# Fitting a two-helix minibinder to a Haladaptatus thermonuclease

A phenylalanine on a loop marks this site, with arginines, lysines and tyrosines spread around it. The target is a thermonuclease family protein from Haladaptatus, possibly just one domain, and the binder is a 65-residue pair of helices.

Target: MQPLEPYMTTSIASTTTVEPTATTTITEPQAGARTQTTYLRQSKTTNIDTPENSECFQARVTQVIDPTSLKINHSGKSRTVDLIGVSVPYSGQIHRKAVRYTKSQMDHQVVTVVSDPQVDTTDDSRMQAYVYIGNFMFNTDLVRIGYARVPDNQFSKRKEFMRKQQQAKHRSYGRWNTTTTTA

Starting binder: MRSPEEIERELEEIRRQQEERFREALEENPNLSGEEYRELAIEVLRSYIRALQALLDELEEEAAQ

Predicted starting complex, target first:
């Protein structure tokens, strides 16, 4: 059985019958369990991939500490979350754009926080995580727009992050834009 | 104080970032129902508005110096 260990529960939810696929797809579709790229309801339901031993919960962001670190409140407890898989320059124009972007997207929002067993060193006050707002993972959003690069450490979703980085490089976004003058 | 040209580039960058977010999401989810499509569009619009508001706030602070 695989009761989904309820993190967020719901269930079976997909309730309605994911039918069979009927509409969806024809044959393999959506595999909810497999293709985590189907993001539409992941943030609020059991569609988020939560490997064994991972935490998955909703929280409110109460402060953006820097482009890749957030303070959150989960059920009255405050914790700091560092975004897995992203590194932003420590100063300069891209740093300032990243600070603005992270604040604009994350501050005061309700998010879903998902840990990663390969990098999780959970304790009472600080953790590393993937953070979703709505249907979108914010970690890769920073990579997609060229504000973050993917560092060398290992984590479960590294291949997806590297693919997003390669796309951003190809499109010369953000930190990858070599035609930007230094001005 | 940013030049007019720099402001235009930042506006275009924000627009591009949000349009691509939407396009990628549609490509990754090709069989959305009409209601799911509307929810996705609303999420993208909210993100876009927040990005624009952040740029506006910076420009207003520069003007107030």
């Amino acid at each position: 059985m695989q009761p989904l260990e309820p993190y967020m529960t719901t269930s079976i939810a997909s309730t309605t019958t994911v039918e069979p696929t009927a509409t969806t797809t024809i044959t393999e579709p959506q595999a909810g369990a497999r293709t985590q790229t189907t993001y539409l309801r992941q943030s609020k339901t059991t569609n988020i991939d939560t490997p064994e031993n991972s935490e998955c919960f909703q929280a409110r962001v109460t402060q953006v500490i820097d482009p890749t670190s957030l303070k959150i409140n989960h059920s009255g407890k405050s914790r700091t979350v560092d975004l897995i898989g992203v590194s932003v320059p420590y100063s300069g124009q891209i740093h300032r754009k990243a600070v603005r972007y992270t604040k604009s997207q994350m501050d005061h929002q309700v998010v879903t926080v998902v840990s990663d067993p390969q990098v999780d060193t959970t304790d009472d006050s600080r953790m590393q995580a993937y953070v979703y707002i709505g249907n979108f993972m914010f970690n890769t959003d920073l990579v997609r727009i060229g504000y973050a690069r993917v560092p060398d450490n290992q984590f479960s979703k590294r291949k997806e992050f590297m693919r997003k980085q390669q796309q951003a490089k190809h499109r010369s976004y953000g930190r990858w834009n070599t035609t930007t003058t230094t001005a | 104080m940013r030049s007019p040209e720099e402001i235009e580039r930042e506006l275009e960058e924000i627009r591009r970032q949000q349009e691509e977010r939407f396009r990628e999401a549609l490509e990754e989810n090709p069989n959305l129902s009409g209601e799911e499509y509307r929810e996705l569009a609303i999420e993208v619009l909210r993100s876009y508005i927040r990005a624009l508001q952040a740029l506006l706030d910076e420009l207003e602070e520069e003007a107030a110096q």

All structures and binding changes here are computed, not measured. Each variant is compared with the template, the best design so far. Edited residues always belong to the binder, and the residues they contact belong to the target.

## 1. Positions 20 and 24

Glutamate 20 goes to tyrosine and glutamate 24 to glutamine, both in the first helix. Glu20 forms a salt bridge with Arg171 and a hydrogen bond with Tyr173, while Glu24 bridges to Lys164 and Arg171. Predicted binding is judged worse. Both replacements pack on Arg144 and hydrogen-bond to Gln167, but the salt bridges are gone. This basic patch probably prefers acids.

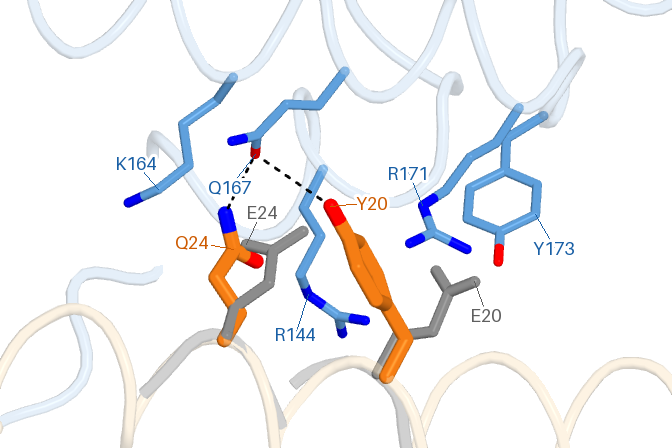
Glutamate 20 to tyrosine and glutamate 24 to glutamine, with old side chains gray, new ones orange and the target's Arg144, Lys164, Gln167, Arg171 and Tyr173 blue. Only one of the repeated predictions is pictured each time, with dashes for its possible hydrogen bonds; the description keeps to bonds found in a majority of the models.

## 2. Position 43

Glutamate 43, in the second helix, goes to glutamine. It packs on Gly134 and hydrogen-bonds to Asn135. The modelled association is stronger, and this becomes the template. Gln43 hydrogen-bonds to the Ile133 backbone and packs on Phe136. An amide can donate to a backbone carbonyl, as a carboxylate cannot, which may suit this uncharged loop.

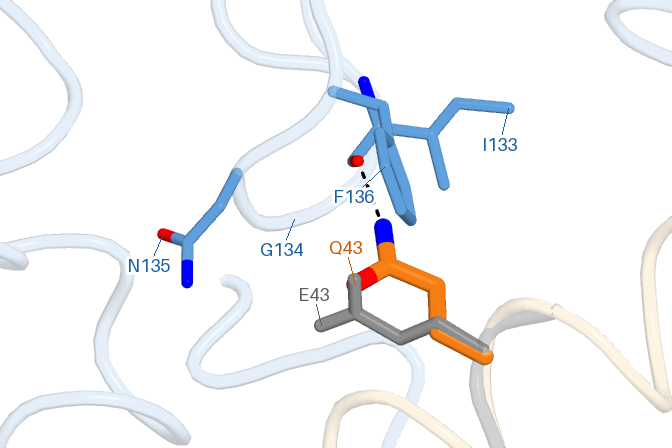
Glutamate 43 to glutamine, beside the target's Ile133 through Phe136.

## 3. Positions 21, 39, 50 and 55

The edits are arginine 21 to tyrosine, glutamate 39 to alanine, arginine 50 to serine and leucine 55 to phenylalanine. Arg21 bridges to Asp141, hydrogen-bonds to Tyr101 and packs on Phe136 and Arg144. Arg50 contacts Ser104 and Gln109, and the other two contribute little contact. The prediction is reduced binding. In a different pose, Tyr21 keeps only Arg144 and Ser50 lies on Tyr101. Losing the Asp141 bridge is one plausible cost.

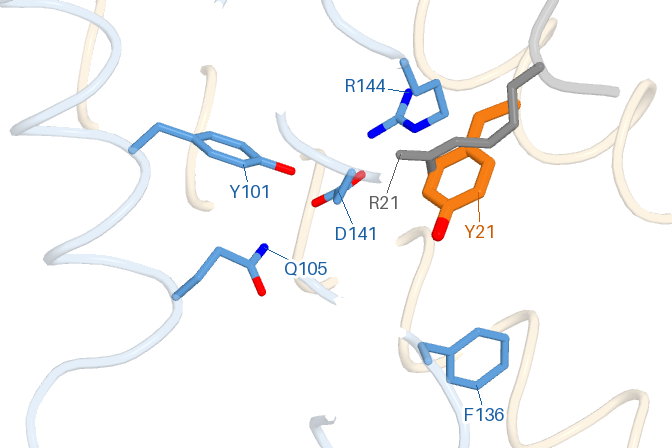
Arginine 21 to tyrosine, near the target's Tyr101, Phe136, Asp141 and Arg144.

## 4. Positions 17, 20, 21 and 50

Glutamine 17 goes to glutamate, glutamate 20 to aspartate, arginine 21 to asparagine and arginine 50 to lysine. Gln17 touches Arg144, Ile145 and Tyr147, and the others hold Arg171, Asp141 and Ser104, respectively. Computed binding is greatly diminished. Glu17 and Lys50 still find partners, but Asp20 and Asn21 make only hydrogen bonds. Their lost salt bridges may explain the drop.

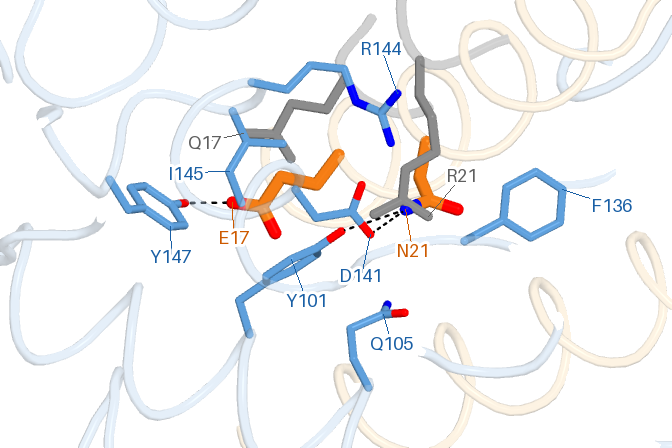
Arginine 21 to asparagine and glutamine 17 to glutamate, among the target's Tyr101, Asp141, Ile145 and Tyr147.

## 5. Positions 21, 36, 50 and 54

Arginine 21 goes to glutamate, glutamate 36 to tryptophan, arginine 50 to asparagine and alanine 54 to glutamate. The originals contact Asp141, Leu40, Ser104 and Arg100, respectively. The interface is expected to become far weaker. No reliable pose emerges, so there are no new contacts to read, although an acid facing Asp141 could well be repelled.

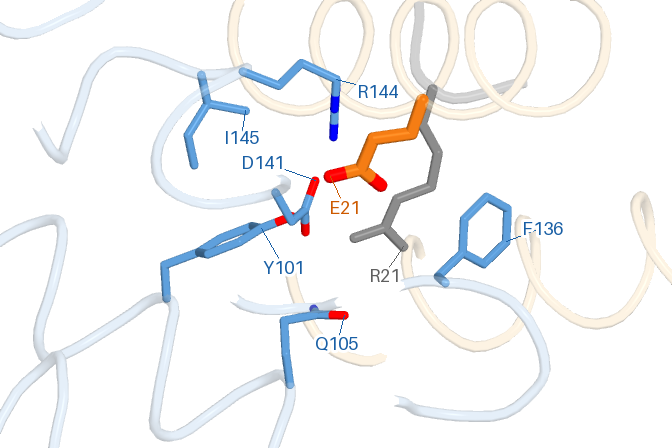
Arginine 21 to glutamate, laid onto the template's pose near the target's Phe136, Asp141 and Arg144.

## 6. Positions 23 and 26

Arginine 23 goes to glutamine and leucine 26 to valine. Neither first-helix residue has a steady partner. Predicted binding comes out better, and both edits enter the template. The new residues also stay clear of the target, but the pose shifts and the binder's Leu40 and Gln43 gain contacts with Asn135. Any effect is presumably indirect.

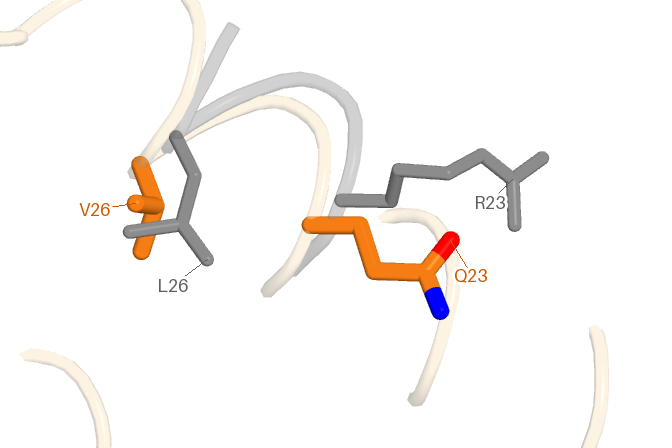
Arginine 23 to glutamine and leucine 26 to valine, with no target residue close enough to draw.

## 7. Position 12

Glutamate 12, which has no lasting target contact, goes to alanine. The modelled association is about as strong as before, and the template stays. Ala12 finds no partner either, so the interface seems indifferent to this edit.

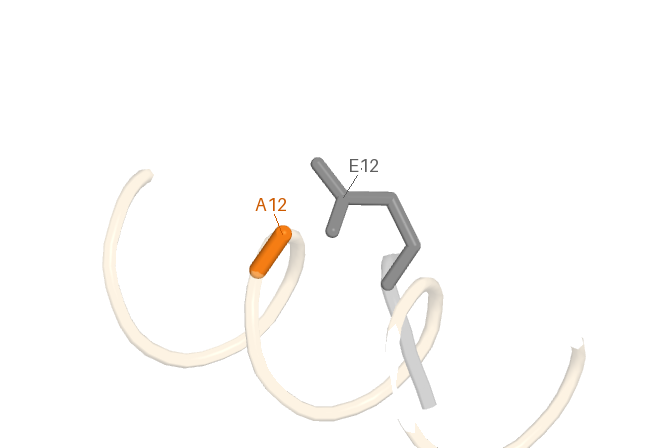
Glutamate 12 to alanine, with no target residue near enough to show.

## 8. Positions 13, 16, 21 and 47

The edits are glutamate 13 to aspartate, arginine 16 to lysine, arginine 21 to tyrosine and serine 47 to alanine. Glu13 bridges to Lys97, Arg16 packs on Tyr173, Arg21 bridges to Asp141 and Ser47 hydrogen-bonds to Gln105. The prediction is sharply reduced binding. Asp13 and Lys16 only graze their partners, Tyr21 packs without a salt bridge and Ala47 keeps just a backbone hydrogen bond. These losses probably add up.

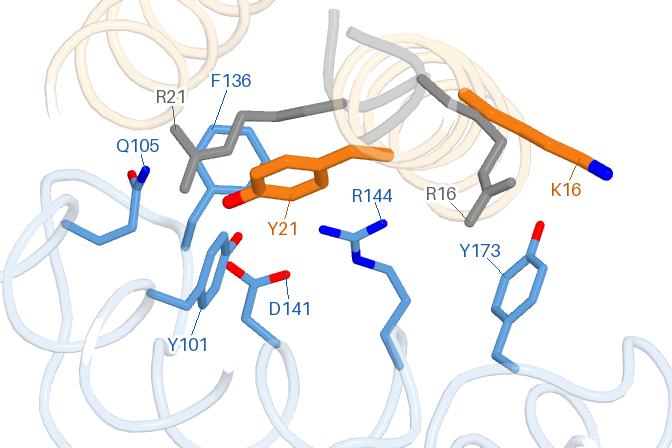
Arginine 21 to tyrosine and arginine 16 to lysine, near the target's Phe136, Asp141, Arg144 and Tyr173.

## 9. Position 54

Alanine 54, packed against Arg100 from the second helix, goes to leucine. Computed binding is greatly diminished. Leu54 touches both Arg100 and Ser104, but the pose shifts and the binder's Arg50 stops packing on Ser104. I suspect the helix sits too close here for a larger side chain.

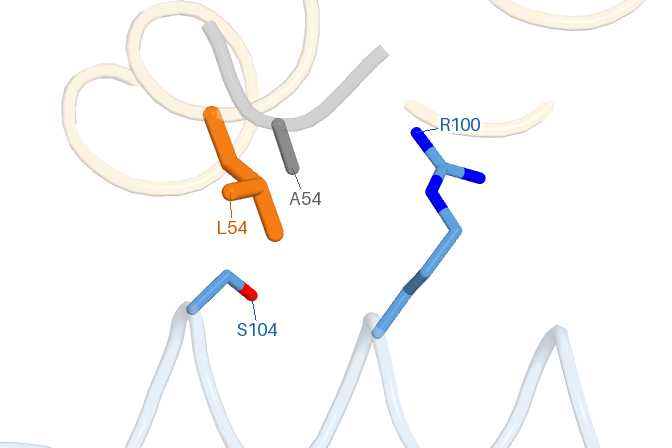
Alanine 54 to leucine, against the target's Arg100 and Ser104.

## 10. Positions 20, 21, 50 and 64

Glutamate 20 goes to aspartate, arginine 21 to tyrosine, arginine 50 to glutamate and alanine 64 to aspartate. The first three hold Arg171, Asp141 and Ser104, while Ala64 has no steady partner. The interface is expected to weaken markedly. In a different pose, Asp20 keeps the Arg171 bridge and Glu50 gains one to Arg100, but Tyr21 offers Asp141 only a hydrogen bond. A new ion pair elsewhere apparently does not compensate.

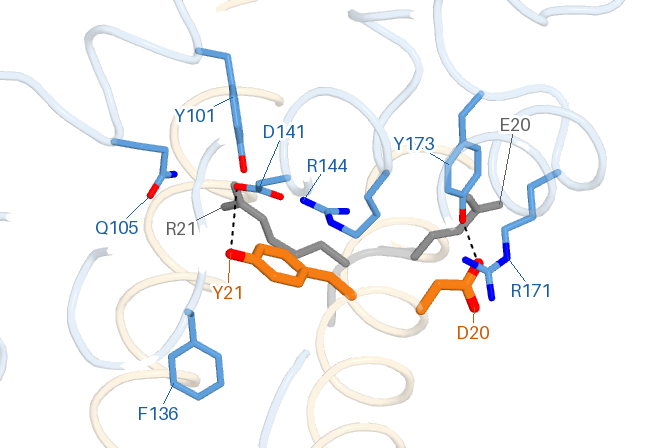
Arginine 21 to tyrosine and glutamate 20 to aspartate, near the target's Asp141, Arg144, Arg171 and Tyr173.

## 11. Positions 20, 21, 35 and 51

Glutamate 20 goes to aspartate, arginine 21 to tyrosine, glutamate 35 to proline and alanine 51 to arginine. Glu20 and Arg21 bridge to Arg171 and Asp141, Glu35 has no steady contact, and Ala51 brushes Ser104 and Gln105. Predicted binding is judged far worse. Arg51 reaches Tyr101, but the bridges at 20 and 21 vanish, a likely cause.

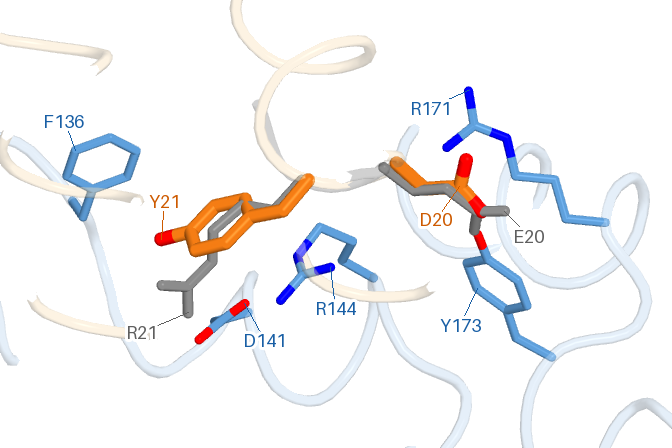
Arginine 21 to tyrosine and glutamate 20 to aspartate, beside the target's Phe136, Asp141, Arg171 and Tyr173.

## 12. Positions 24 and 50

Glutamate 24 goes to aspartate and arginine 50 to glutamine. Glu24 bridges to Lys164, while Arg50 packs on Ser104 and Gln109 and hydrogen-bonds to the Ser104 backbone. The modelled association is weaker. Asp24 switches to Arg171, and Gln50 retains only the Ser104 packing. Side-chain reach may matter at either position.

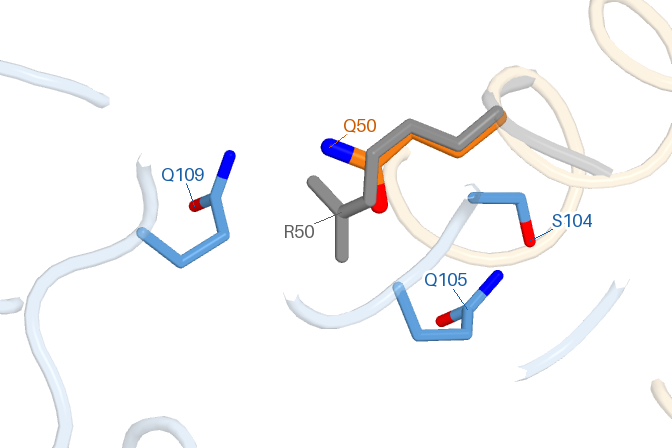
Arginine 50 to glutamine, near the target's Ser104, Gln105 and Gln109.

## 13. Positions 28, 36, 54 and 58

The edits are glutamate 28 to isoleucine, glutamate 36 to threonine, alanine 54 to methionine and glutamate 58 to glycine. Glu28 bridges to Lys164, Glu36 touches Thr45, and Ala54 and Glu58 meet Arg100, the latter through a salt bridge. The prediction is much reduced binding. Met54 moves onto Lys103 and Ser104, and the others lose contact. Both the missing bridges and the bulk at 54 may contribute.

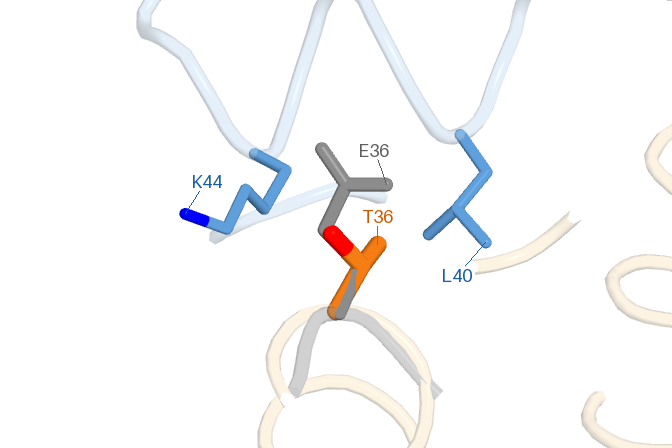
Glutamate 36 to threonine, near the target's Leu40 and Lys44.

## 14. Position 58

Glutamate 58, which bridges to Arg100 late in the second helix, goes to arginine. Computed binding is diminished. Arg58 still packs on Arg100, but now sets like charges together, and the binder's Glu10 and Glu20 lose bridges to Arg100 and Arg171. Repulsion plausibly unsettles the pose.

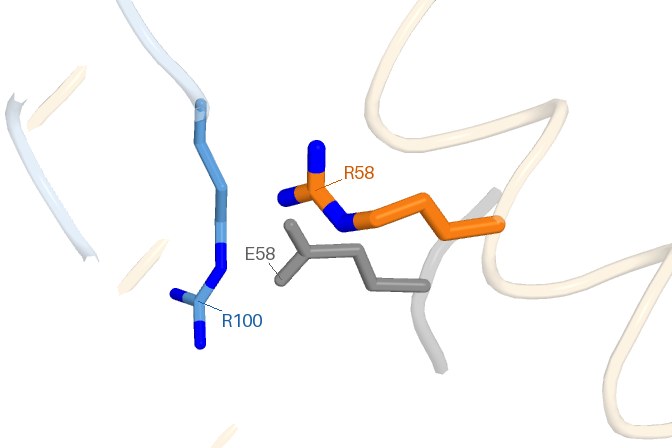
Glutamate 58 to arginine, beside the target's Arg100.

## 15. Positions 17, 18, 21 and 32

Glutamine 17 goes to isoleucine, glutamine 18 to alanine, arginine 21 to lysine and leucine 32 to isoleucine. Gln17 packs on Ile145 and hydrogen-bonds to Tyr147, Gln18 and Arg21 hydrogen-bond to Tyr101, and Arg21 also bridges to Asp141. Leu32, in the loop, has no steady partner. The interface is expected to become stronger, and all four edits enter the template.

Ile17 packs on Tyr101 and Ile145, Ala18 grazes Tyr7, and Ile32 stays clear. Lys21 keeps the Asp141 bridge and the packing on Phe136 and Arg144, without the close approach of like charges to Arg144. Greasier packing and eased repulsion could both help, but no edit is isolated.

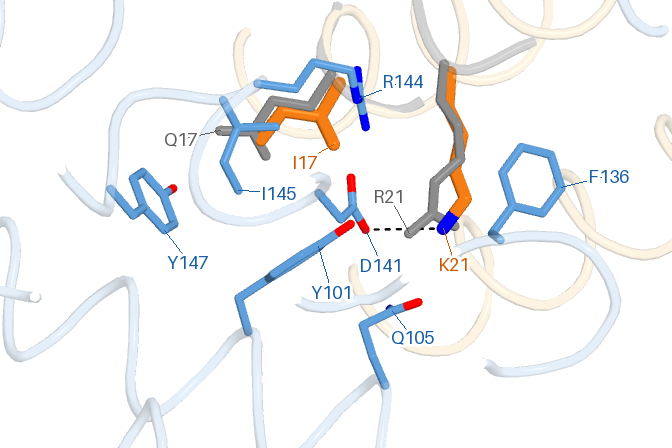
Arginine 21 to lysine and glutamine 17 to isoleucine, among the target's Tyr101, Phe136, Asp141, Arg144 and Ile145.

## 16. Positions 13, 28, 33 and 48

Glutamate 13 goes to arginine, glutamate 28 to glutamine, serine 33 to leucine and tyrosine 48 to leucine. Glu13 holds Lys97 and Tyr147, Glu28 bridges to Lys164, Ser33 has no steady contact, and Tyr48 packs on Leu4 and Met8. Predicted binding is judged far worse. Arg13 contacts Ile145, Tyr147 and Tyr173, but both lysine bridges and the packing at 48 disappear, which probably outweighs that gain.

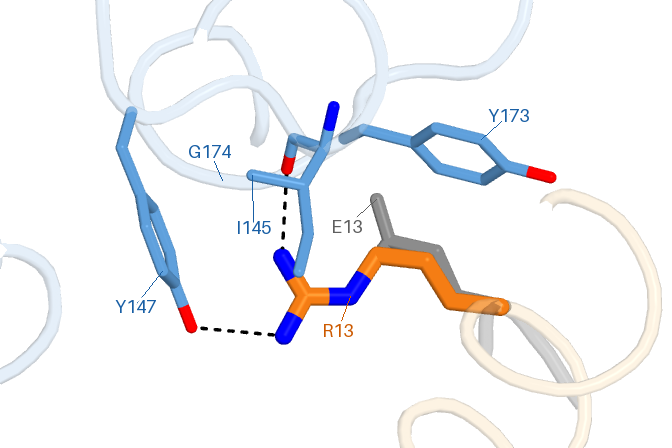
Glutamate 13 to arginine, near the target's Ile145, Tyr147 and Tyr173.

## 17. Positions 10, 19, 21 and 55

The edits are glutamate 10 to tyrosine, glutamate 19 to leucine, lysine 21 to alanine and leucine 55 to valine. Glu10 bridges to Arg96 and Arg100, Glu19 packs on Tyr7, Lys21 bridges to Asp141 and Leu55 skims Arg100. The modelled association is far weaker. Tyr10 merely packs on Arg100, and the others make little or no contact. Lost charge pairing is again the likely reason.

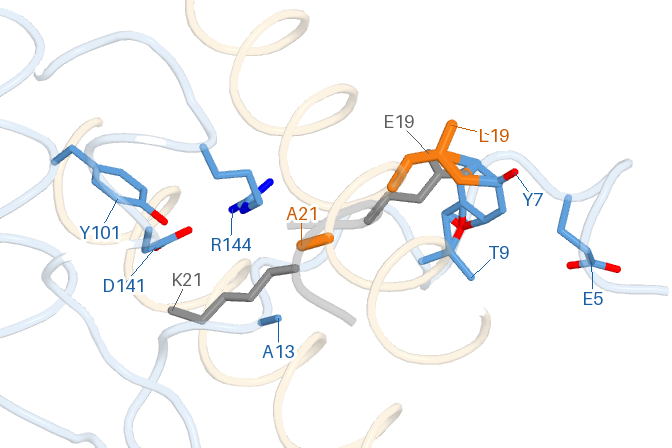
Lysine 21 to alanine and glutamate 19 to leucine, near the target's Tyr7, Tyr101, Asp141 and Arg144.

## What this target wants

The best design is variant 15, which also carries the edits from variants 2 and 6. It is predicted to bind far better than the start, with a confidently modelled interface.

Final binder: MRSPEEIERELEEIRRIAEEKFQEAVEENPNISGEEYRELAIQVLRSYIRALQALLDELEEEAAQ

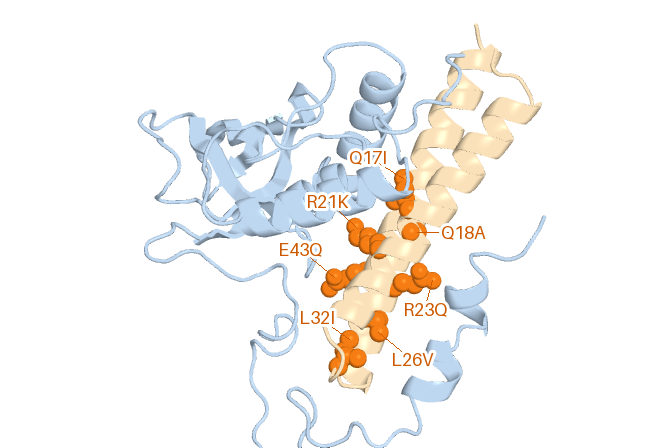
The final complex, with the target pale blue, the binder pale orange and side chains that differ from the start as orange spheres.

The predictions favor glutamates facing the target's basic patches: binder positions 10, 13 and 58 toward Arg96, Lys97 and Arg100, and 20, 24 and 28 toward Lys164 and Arg171. Between them, position 21 appears to need a positive charge for Asp141. Every variant removing that charge fares worse, though always alongside other edits.

Around the target's Phe136, the models favor uncharged contacts from the binder's Ala25, Leu40, Val44 and especially Gln43, whose benefit is seen on its own. They also support isoleucine at 17 against Tyr101 and Ile145, serine at 47 for Gln105, tyrosine at 48 on Leu4 and Met8, and arginine at 50 along Ser104 and Gln109, though none of these is tested alone.

The clearest things to avoid, on these predictions, are bulk at 54 and a positive charge at 58. Shortening or neutralizing the interface glutamates also looks unfavorable wherever they face a basic residue.